Designing an antibody Fv against a lipoyl-binding domain

A glutamate on a strand of the target, a lipoyl-binding domain-containing protein from Actinomycetota, marks the site where loops from both chains of this antibody Fv meet. All structures and outcomes here come from computer prediction, with nothing measured in a laboratory.

Target sequence: MEEVFVPAVGMAMDNVVLLEWLKNPGDQVNAGDVIAIIETDKTTMDLTCETSGTLGAHRYAINSEVPAGQTIAVVLAPGESE

Starting design: VH: QVQLQESGPGLVKPSETLSLTCTVSGFSLSNSNVHWVRQAPGKGLEWLGVIYPGGSTTYNTPFTSRLTISVDTSKNQFSLKLSSVTAADTAVYYCARSELLALKHWGQGTLVTVSS VL: EIVLTQSPDFQSVTPKEKVTITCRASQSVKNRLHWYQQKPDQSPKLLIKHVDTLASGIPSRFSGSGSGTDFTLTINSLEAEDAATYYCQQGYSDVWTFGQGTKLEIK

Structure prediction before any mutation:
């Protein structure tokens, strides 16, 4: 499985805000798809997946604070479960 | 409606562990950030820490060696344990839920007195 | 640790007057600064989020301004019900902090 996570964004960034989910649990996703939109202390950015598969659960509700490095969802291979 | 309710003993002896529970409704602990805040009598608000989905925590610096925050999603509860308490830990303890970097929802608070 | 220093600590005020409370951060918190109102024997209530956005149900006589390190809460025409203690809070770092509080009393 692939972990879709909040990257470090170039400073002592502690938290981002999850603004929007663009894919839902159970959706088929392709490599390069935008899964979510986050707000950093500098800008808004897209979080993309790197593999194709089925999107798992949303681990954070919209408008939640998410620490850098945390996984917000996973992309599952066929037959894989979380 | 989002609700948070603190519960636990109102009196704790010095050197023992303060243990509190917050029971929640109207939202899911599996995807929400929840916090503990305290207020000593006549004093200001002091942020203690947060627990994130998946169980990671951040604690305020003075409490890193004494504080444990944990979640039981099946019971809709999260908890605070503060070890080795002294009279300085006497306070009203609040649980809270954050949204957009602010503490939007608060419990009613519970007074804990540390006394012999 | 980001320290928030409020001024004044205490102010006795007359209804209908304009009241200004300041919050100064020891380092920039960008726009991640919020204000709370706490009346005696009650939980704090979110008043203003992100410097200048009123929380739901908050009267328009409350406003906020500032950026970076210097922030202001303003009550444009004080009402008796506004007697409370006011706190600023930063959500910029992973360790959140509150200001020491400003108590407003009605003359």
């Amino acid at each position: 499985m692939e972990e879709v996570f909040v990257p470090a964004v170039g400073m002592a960034m502690d938290n981002v805000v999850l603004l929007e989910w663009l894919k839902n649990p159970g959706d088929q996703v392709n490599a390069g798809d935008v899964i979510a939109i986050i707000e950093t202390d500098k800008t808004t950015m897209d979080l993309t997946c790197e593999t194709s598969g089925t999107l798992g659960a949303h681990r954070y509700a919209i408008n939640s604070e998410v620490p850098a490095g945390q996984t917000i969802a996973v992309v599952l291979a066929p037959g894989e479960s979380e | 409606q989002v609700q948070l309710q603190e519960s636990g003993p109102g009196l704790v002896k010095p050197s023992e562990t303060l243990s509190l529970t917050c029971t929640v409704s109207g939202f899911s602990l599996s995807n929400s950030n929840v916090h503990w805040v305290r207020q000593a009598p006549g004093k200001g608000l002091e942020w203690l820490g947060v627990i994130y989905p998946g169980g990671s925590t951040t604690y305020n610096t003075p409490f890193t060696s004494r504080l444990t925050i944990s979640v039981d999603t099946s019971k809709n509860q999260f908890s605070l344990k503060l070890s080795s308490v002294t009279a300085a830990d006497t306070a009203v303890y609040y649980c809270a839920r954050s949204e957009l970097l602010a503490l939007k929802h608060w419990g009613q608070g519970t007074l804990v007195t540390v006394s012999s | 640790e980001i320290v928030l220093t409020q001024s004044p600590d205490f102010q006795s005020v007359t209804p209908k007057e304009k009241v200004t409370i300041t919050c100064r951060a020891s380092q920039s918190v960008k726009n991640r600064l919020h204000w709370y109102q706490q009346k005696p024997d009650q939980s704090p209530k979110l008043l203003i989020k992100h410097v200048d956005t009123l929380a739901s149900g908050i009267p328009s006589r409350f406003s906020g301004s500032g950026s970076g390190t210097d922030f202001t809460l303003t009550i444009n025409s004080l009402e008796a019900e506004d007697a409370a203690t006011y706190y600023c809070q930063q959500g910029y770092s992973d360790v959140w902090t509150f200001g020491q509080g400003t108590k407003l009393e009605i003359k």

Binder residues carry H: for the heavy chain or L: for the light chain, numbered sequentially along each; target residues have no prefix. At the start, that glutamate, E65, hydrogen-bonds with H:N33, H:S98 and the backbone of H:L101, and lies against L:W96. The heavy chain also covers Y60 and P67, while the light chain reaches N15 and D41. Each round makes replacements in the incumbent, the best design so far, and is compared with it.

1. What does H:S56→T do in CDR-H2? Result: Predicted affinity rises, and this becomes the incumbent. Serine only grazes Q70, whereas threonine hydrogen-bonds to it, perhaps because the added methyl group helps position the side chain. Elsewhere, L:R32 and L:Y92 gain contact with M13.

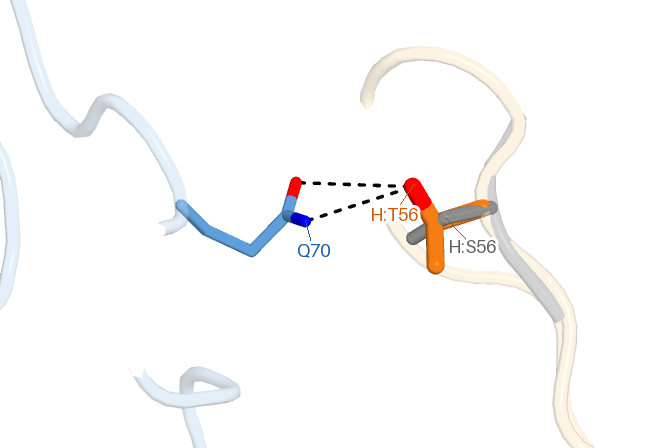
H:S56→T beside Q70, with the old side chain gray, the new one orange and the target blue. Dashes in these pictures mark polar contacts in a single prediction; the discussion ignores those that don't recur across predictions.

2. How does H:A102→S fare in CDR-H3? Result: A large predicted loss. Alanine has no steady contact with the target, yet adding a hydroxyl leaves the complex without a reliably modelled arrangement. The contacts do not explain this, and the incumbent stays.

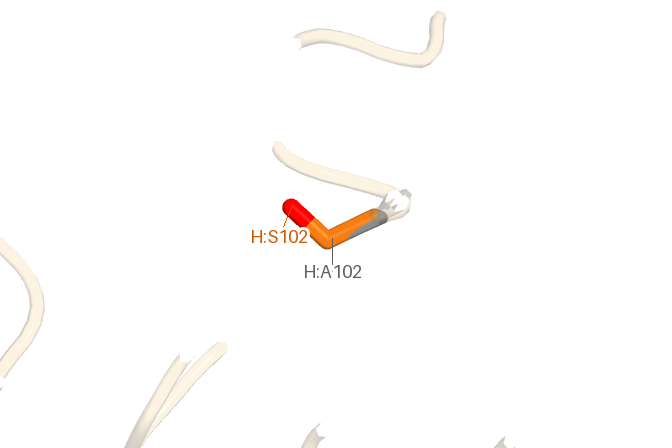
H:A102→S overlaid on the earlier design's pose, with no target residue near enough to draw.

3. What about H:A102→S + H:L103→F + L:D94→K, across CDR-H3 and CDR-L3? Result: The combination is computed to be favorable, and all three replacements carry forward. H:S102 now brushes E65, while H:103 has no steady target contact before or after. L:K94 still rests against D14, giving up a backbone hydrogen bond but removing a close pairing of negative charges. L:K30 gains a salt bridge with D41; H:N33 loses its packing against E65, and L:R32 its bond to the T40 backbone. This round alone cannot assign the credit.

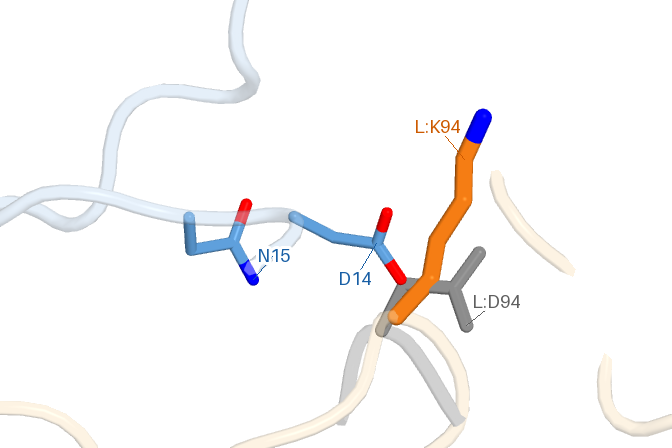
L:D94→K with D14 and N15.

4. What follows from H:L101→Q in CDR-H3? Result: Predicted binding is much weaker. Leucine lies against V17 and E65 while its backbone bonds to E65; with glutamine, the binder cannot be placed with confidence. A polar amide is probably a poor partner for the nonpolar V17.

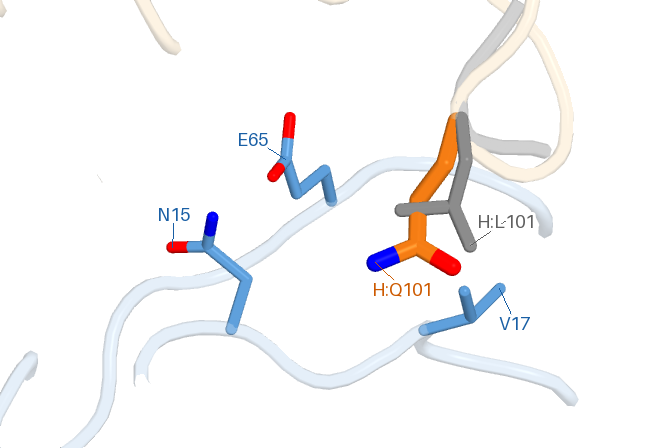
H:L101→Q among N15, V17 and E65.

5. Does L:R32→K in CDR-L1 make a difference? Result: Predicted affinity is about the same, so arginine stays. Lysine keeps the positive charge and the M13 contact, but drops the packing against D41 and the hydrogen bond to the N15 backbone. Those interactions appear dispensable here.

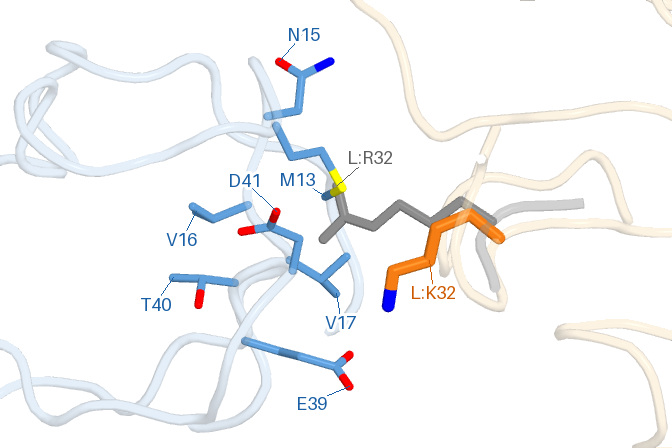
L:R32→K with nearby target residues, including M13, N15 and D41.

6. How does H:N31→P + H:R97→Y + L:Y92→F compare? Result: Predicted affinity falls sharply. In CDR-H1, H:N31 sits against Y60 and A61 and pairs its backbone with that of A61; proline merely skims H58 through A61. In CDR-H3, H:97 loses a faint touch on A61. In CDR-L3, phenylalanine lacks tyrosine's hydroxyl and loses the D41 hydrogen bond, along with close packing on M13 and D41. New contacts, H:Y52 with E65 and H:E99 with N63, do not compensate. Either lost bond could matter, but no replacement is isolated.

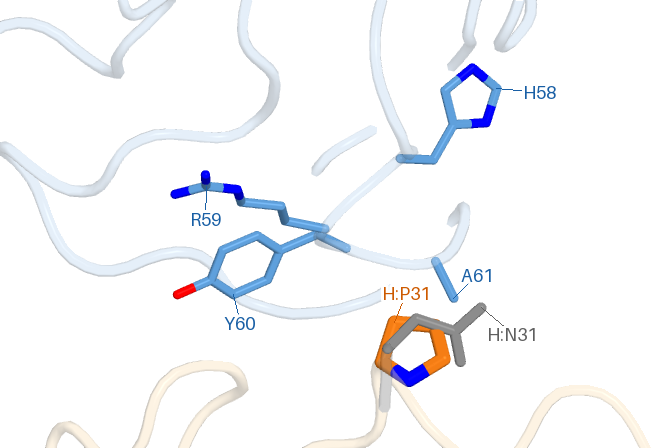
H:N31→P beside H58, R59, Y60 and A61.

7. What happens with H:L100→T in CDR-H3? Result: Predicted binding is essentially unchanged, and leucine remains. Threonine preserves the packing against N63 and the backbone hydrogen bonds to N63 and E65, although the L:K30 salt bridge with D41 disappears. This position seems to work mainly through its backbone.

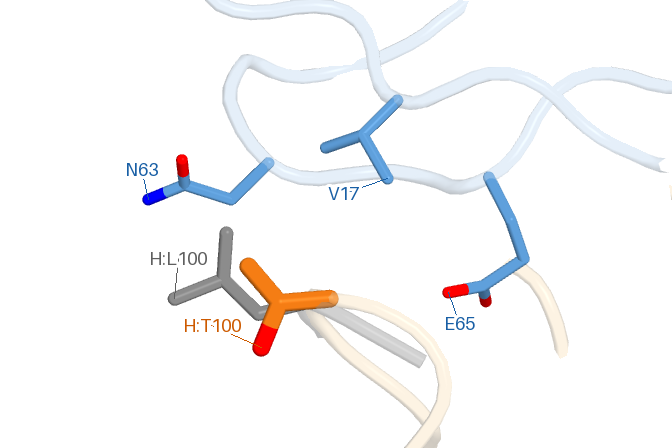
H:L100→T with V17, N63 and E65.

8. What is the effect of L:K94→A in CDR-L3? Result: No clear predicted gain or loss, so lysine stays. Alanine also lies against D14 and adds a backbone hydrogen bond to it. A positive charge is apparently unnecessary beside this aspartate.

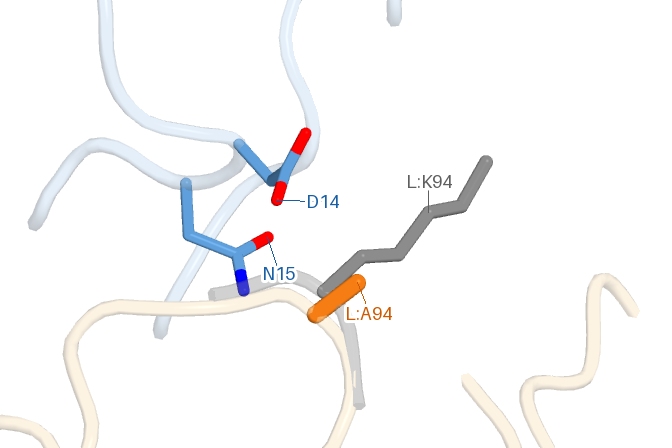
L:K94→A next to D14 and N15.

9. What does H:S98→G + L:Y92→W + L:S93→R bring? Result: The set is computed to be strongly unfavorable. In CDR-H3, glycine removes the hydroxyl that bonds to E65. In CDR-L3, tryptophan still covers M13 and D41 but loses the D41 hydrogen bond, while arginine reaches the A12 backbone from a previously unengaged position. L:R32 trades its N15 bond and D41 packing for a bond to the T40 backbone. E65 gains packing from H:N33 and a bond from H:H35. The lost hydroxyl bonds may outweigh these additions, though the effects cannot be separated.

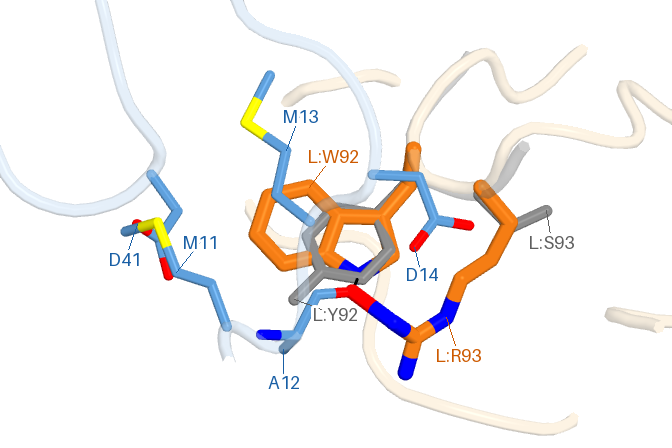
L:Y92→W + L:S93→R with M11, A12, M13, D14 and D41.

10. And H:S98→R alone? Result: Predicted affinity falls steeply. Serine hydrogen-bonds to E65, whereas the arginine variant yields no trustworthy model of the complex. Arginine complements glutamate in charge, but it is probably too long for the space serine occupies.

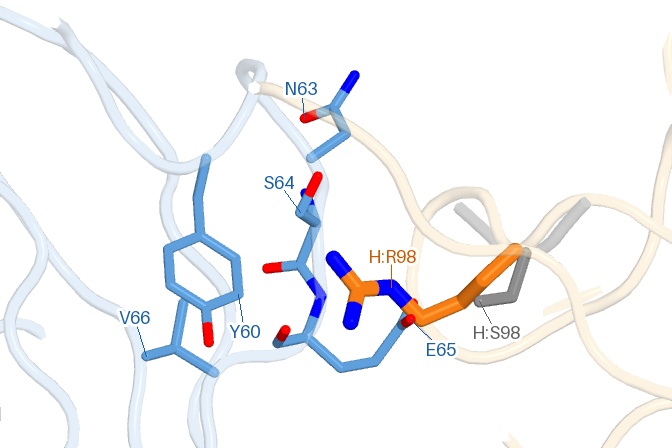
H:S98→R overlaid on the earlier design's pose, near Y60, N63, S64, E65 and V66.

11. Where does H:N31→Q + H:E99→H + L:S93→K lead? Result: To a large predicted loss. In the incumbent, H:N31 engages Y60 and A61, H:E99 in CDR-H3 lightly touches I62, N63 and E65, and L:S93 has no steady partner. The variant's placement is too uncertain to read contacts from. Disturbing H:N31 is a plausible cause, as in round 6, but the altered charges could also contribute.

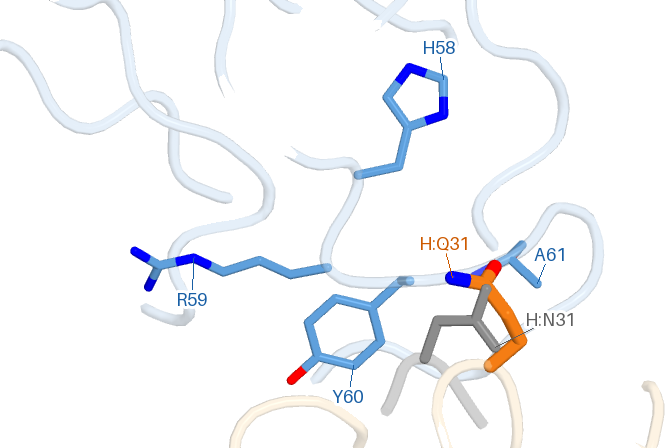
H:N31→Q with H58, R59, Y60 and A61.

12. How does CDR-H3 respond to H:L101→R? Result: Predicted binding is far weaker. Leucine's fit against V17 and E65 gives way to a complex with no dependable geometry. Together with glutamine in round 4, this suggests that the position needs a nonpolar side chain, even beside an acidic residue.

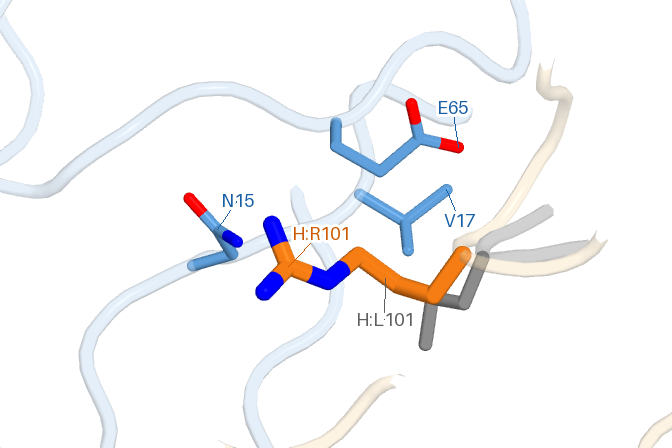
H:L101→R overlaid on the earlier design's pose, beside N15, V17 and E65.

13. What does L:K94→D, restoring the starting residue, do? Result: Predicted affinity holds about level, and the incumbent keeps lysine. Aspartate rests against D14 and regains the backbone bond, while the like charges meet again and the L:K30 salt bridge with D41 goes. The predicted gain in round 3 therefore seems to come from the heavy-chain pair, with H:F103 offsetting or cooperating with H:S102 in a way the target contacts do not explain.

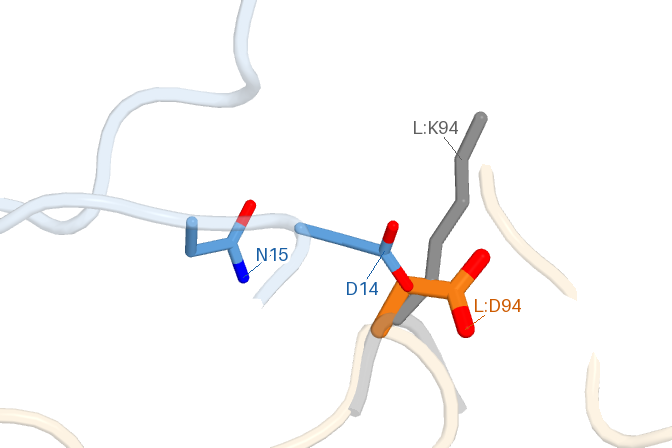
L:K94→D beside D14 and N15.

14. What comes of H:N33→Y + H:Y52→R + L:K30→I, in CDR-H1, CDR-H2 and CDR-L1? Result: These replacements are computed to be highly unfavorable. Beforehand, H:N33 bonds to both the side chain and backbone of E65, H:Y52 leans on P67, and L:K30 pairs with D41. Afterward, no convincing bound arrangement emerges. A bulky ring may crowd E65, but any of the three could be responsible.

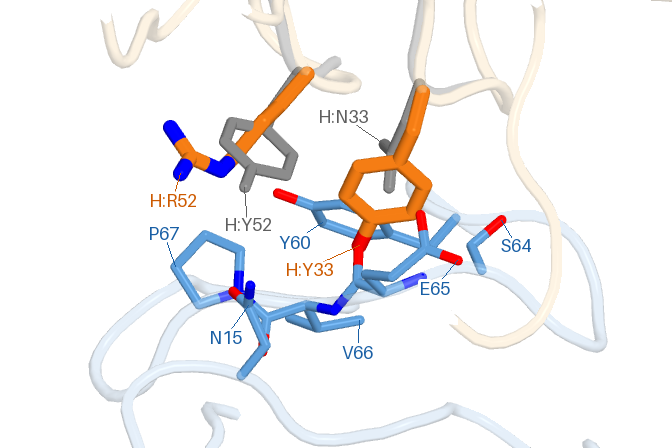
H:N33→Y + H:Y52→R overlaid on the earlier design's pose, with target residues including N15, Y60, E65 and P67.

15. How does H:T56→L fare in CDR-H2? Result: Predicted binding is stronger, making this the incumbent. By this stage threonine only grazes Q70, whereas leucine settles against both P67 and Q70. L:K94 also picks up contact with M13. Read with round 1, this suggests that fuller contact with this patch matters more than a particular hydrogen bond, and that proline's ring suits a nonpolar partner.

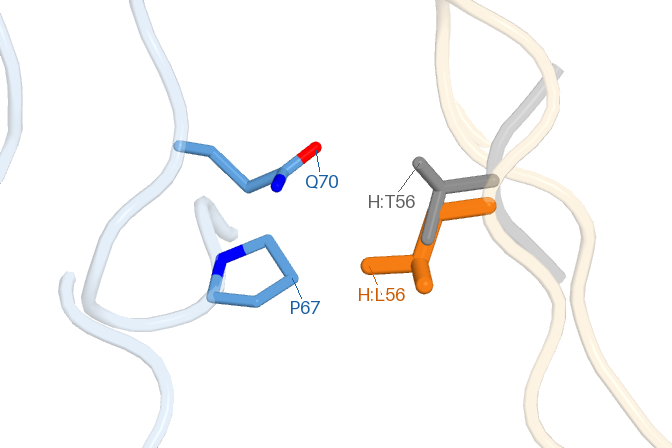
H:T56→L with P67 and Q70.

16. What about H:N33→F + H:L56→V + L:Y92→R? Result: Predicted affinity falls a long way. The incumbent's residues bond to E65, cover P67 and Q70, and bond to D41, respectively; the variant has no reliable placement. Phenylalanine cannot supply asparagine's side-chain hydrogen bonds, and an aromatic at H:33 again accompanies a predicted loss. The shorter valine or the missing tyrosine may share the blame.

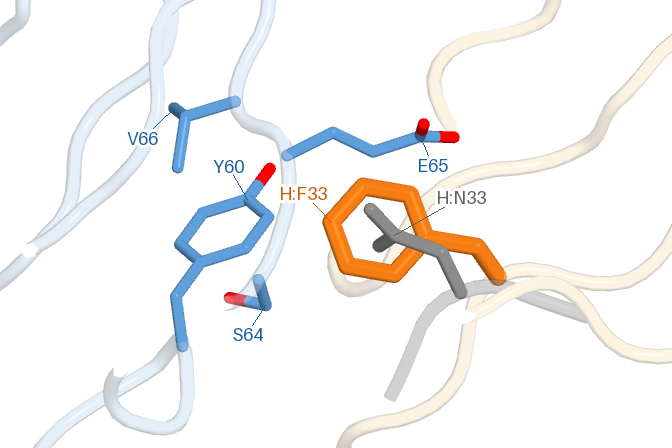
H:N33→F near Y60, S64, E65 and V66.

17. What does H:L100→W do in CDR-H3? Result: Predicted binding stays much the same, and leucine is retained. Tryptophan keeps the packing and backbone pairing with N63, adds another hydrogen bond to it, and reaches V17 and L19, but loses the backbone bond to E65. Broader contact brings no clear advantage, consistent with the N63 backbone pairing being this position's main job.

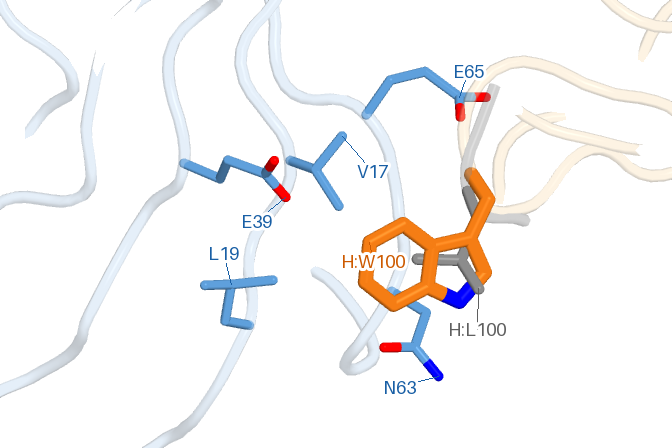
H:L100→W among V17, L19, E39, N63 and E65.

The best design overall comes from round 15 and carries H:S56→L + H:A102→S + H:L103→F + L:D94→K. Its predicted binding is far stronger than that of the starting design, and its interface is modelled with confidence.

Final design: VH: QVQLQESGPGLVKPSETLSLTCTVSGFSLSNSNVHWVRQAPGKGLEWLGVIYPGGLTTYNTPFTSRLTISVDTSKNQFSLKLSSVTAADTAVYYCARSELLSFKHWGQGTLVTVSS VL: EIVLTQSPDFQSVTPKEKVTITCRASQSVKNRLHWYQQKPDQSPKLLIKHVDTLASGIPSRFSGSGSGTDFTLTINSLEAEDAATYYCQQGYSKVWTFGQGTKLEIK

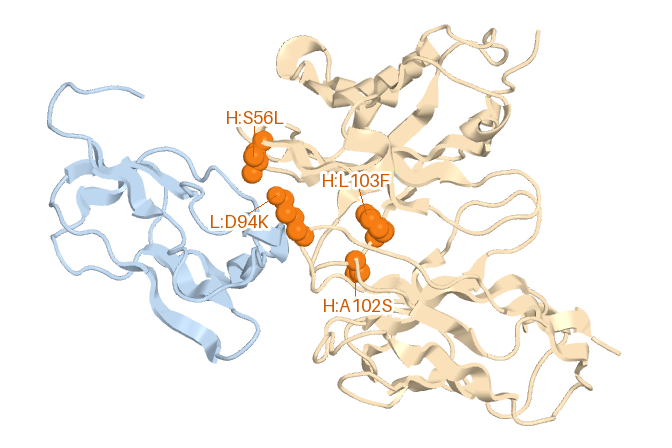
The whole final complex, with the target pale blue, the binder pale orange and side chains that differ from the start as orange spheres.

For this target, the predictions favor surrounding E65 with compact, neutral hydrogen-bonding side chains, H:N33 and H:S98, alongside packing from H:L101 and L:W96. Single replacements support this most directly at H:98 and H:101. They also favor leucine at H:56 against P67 and Q70, and H:S102 only in company with H:F103.

The favored designs keep backbone pairing from H:N31 to A61 and from H:100 to N63, the H:Y52 ring against P67, and the L:Y92 hydroxyl on D41, though H:31, H:33, H:52 and L:92 are tested only in combinations. There is latitude at H:100 and L:94, and lysine can stand in at L:32. The predictions argue against long polar or charged side chains at H:101, arginine at H:98 and, less certainly, aromatics at H:33. Around E65, they favor a close fit over an opposite charge.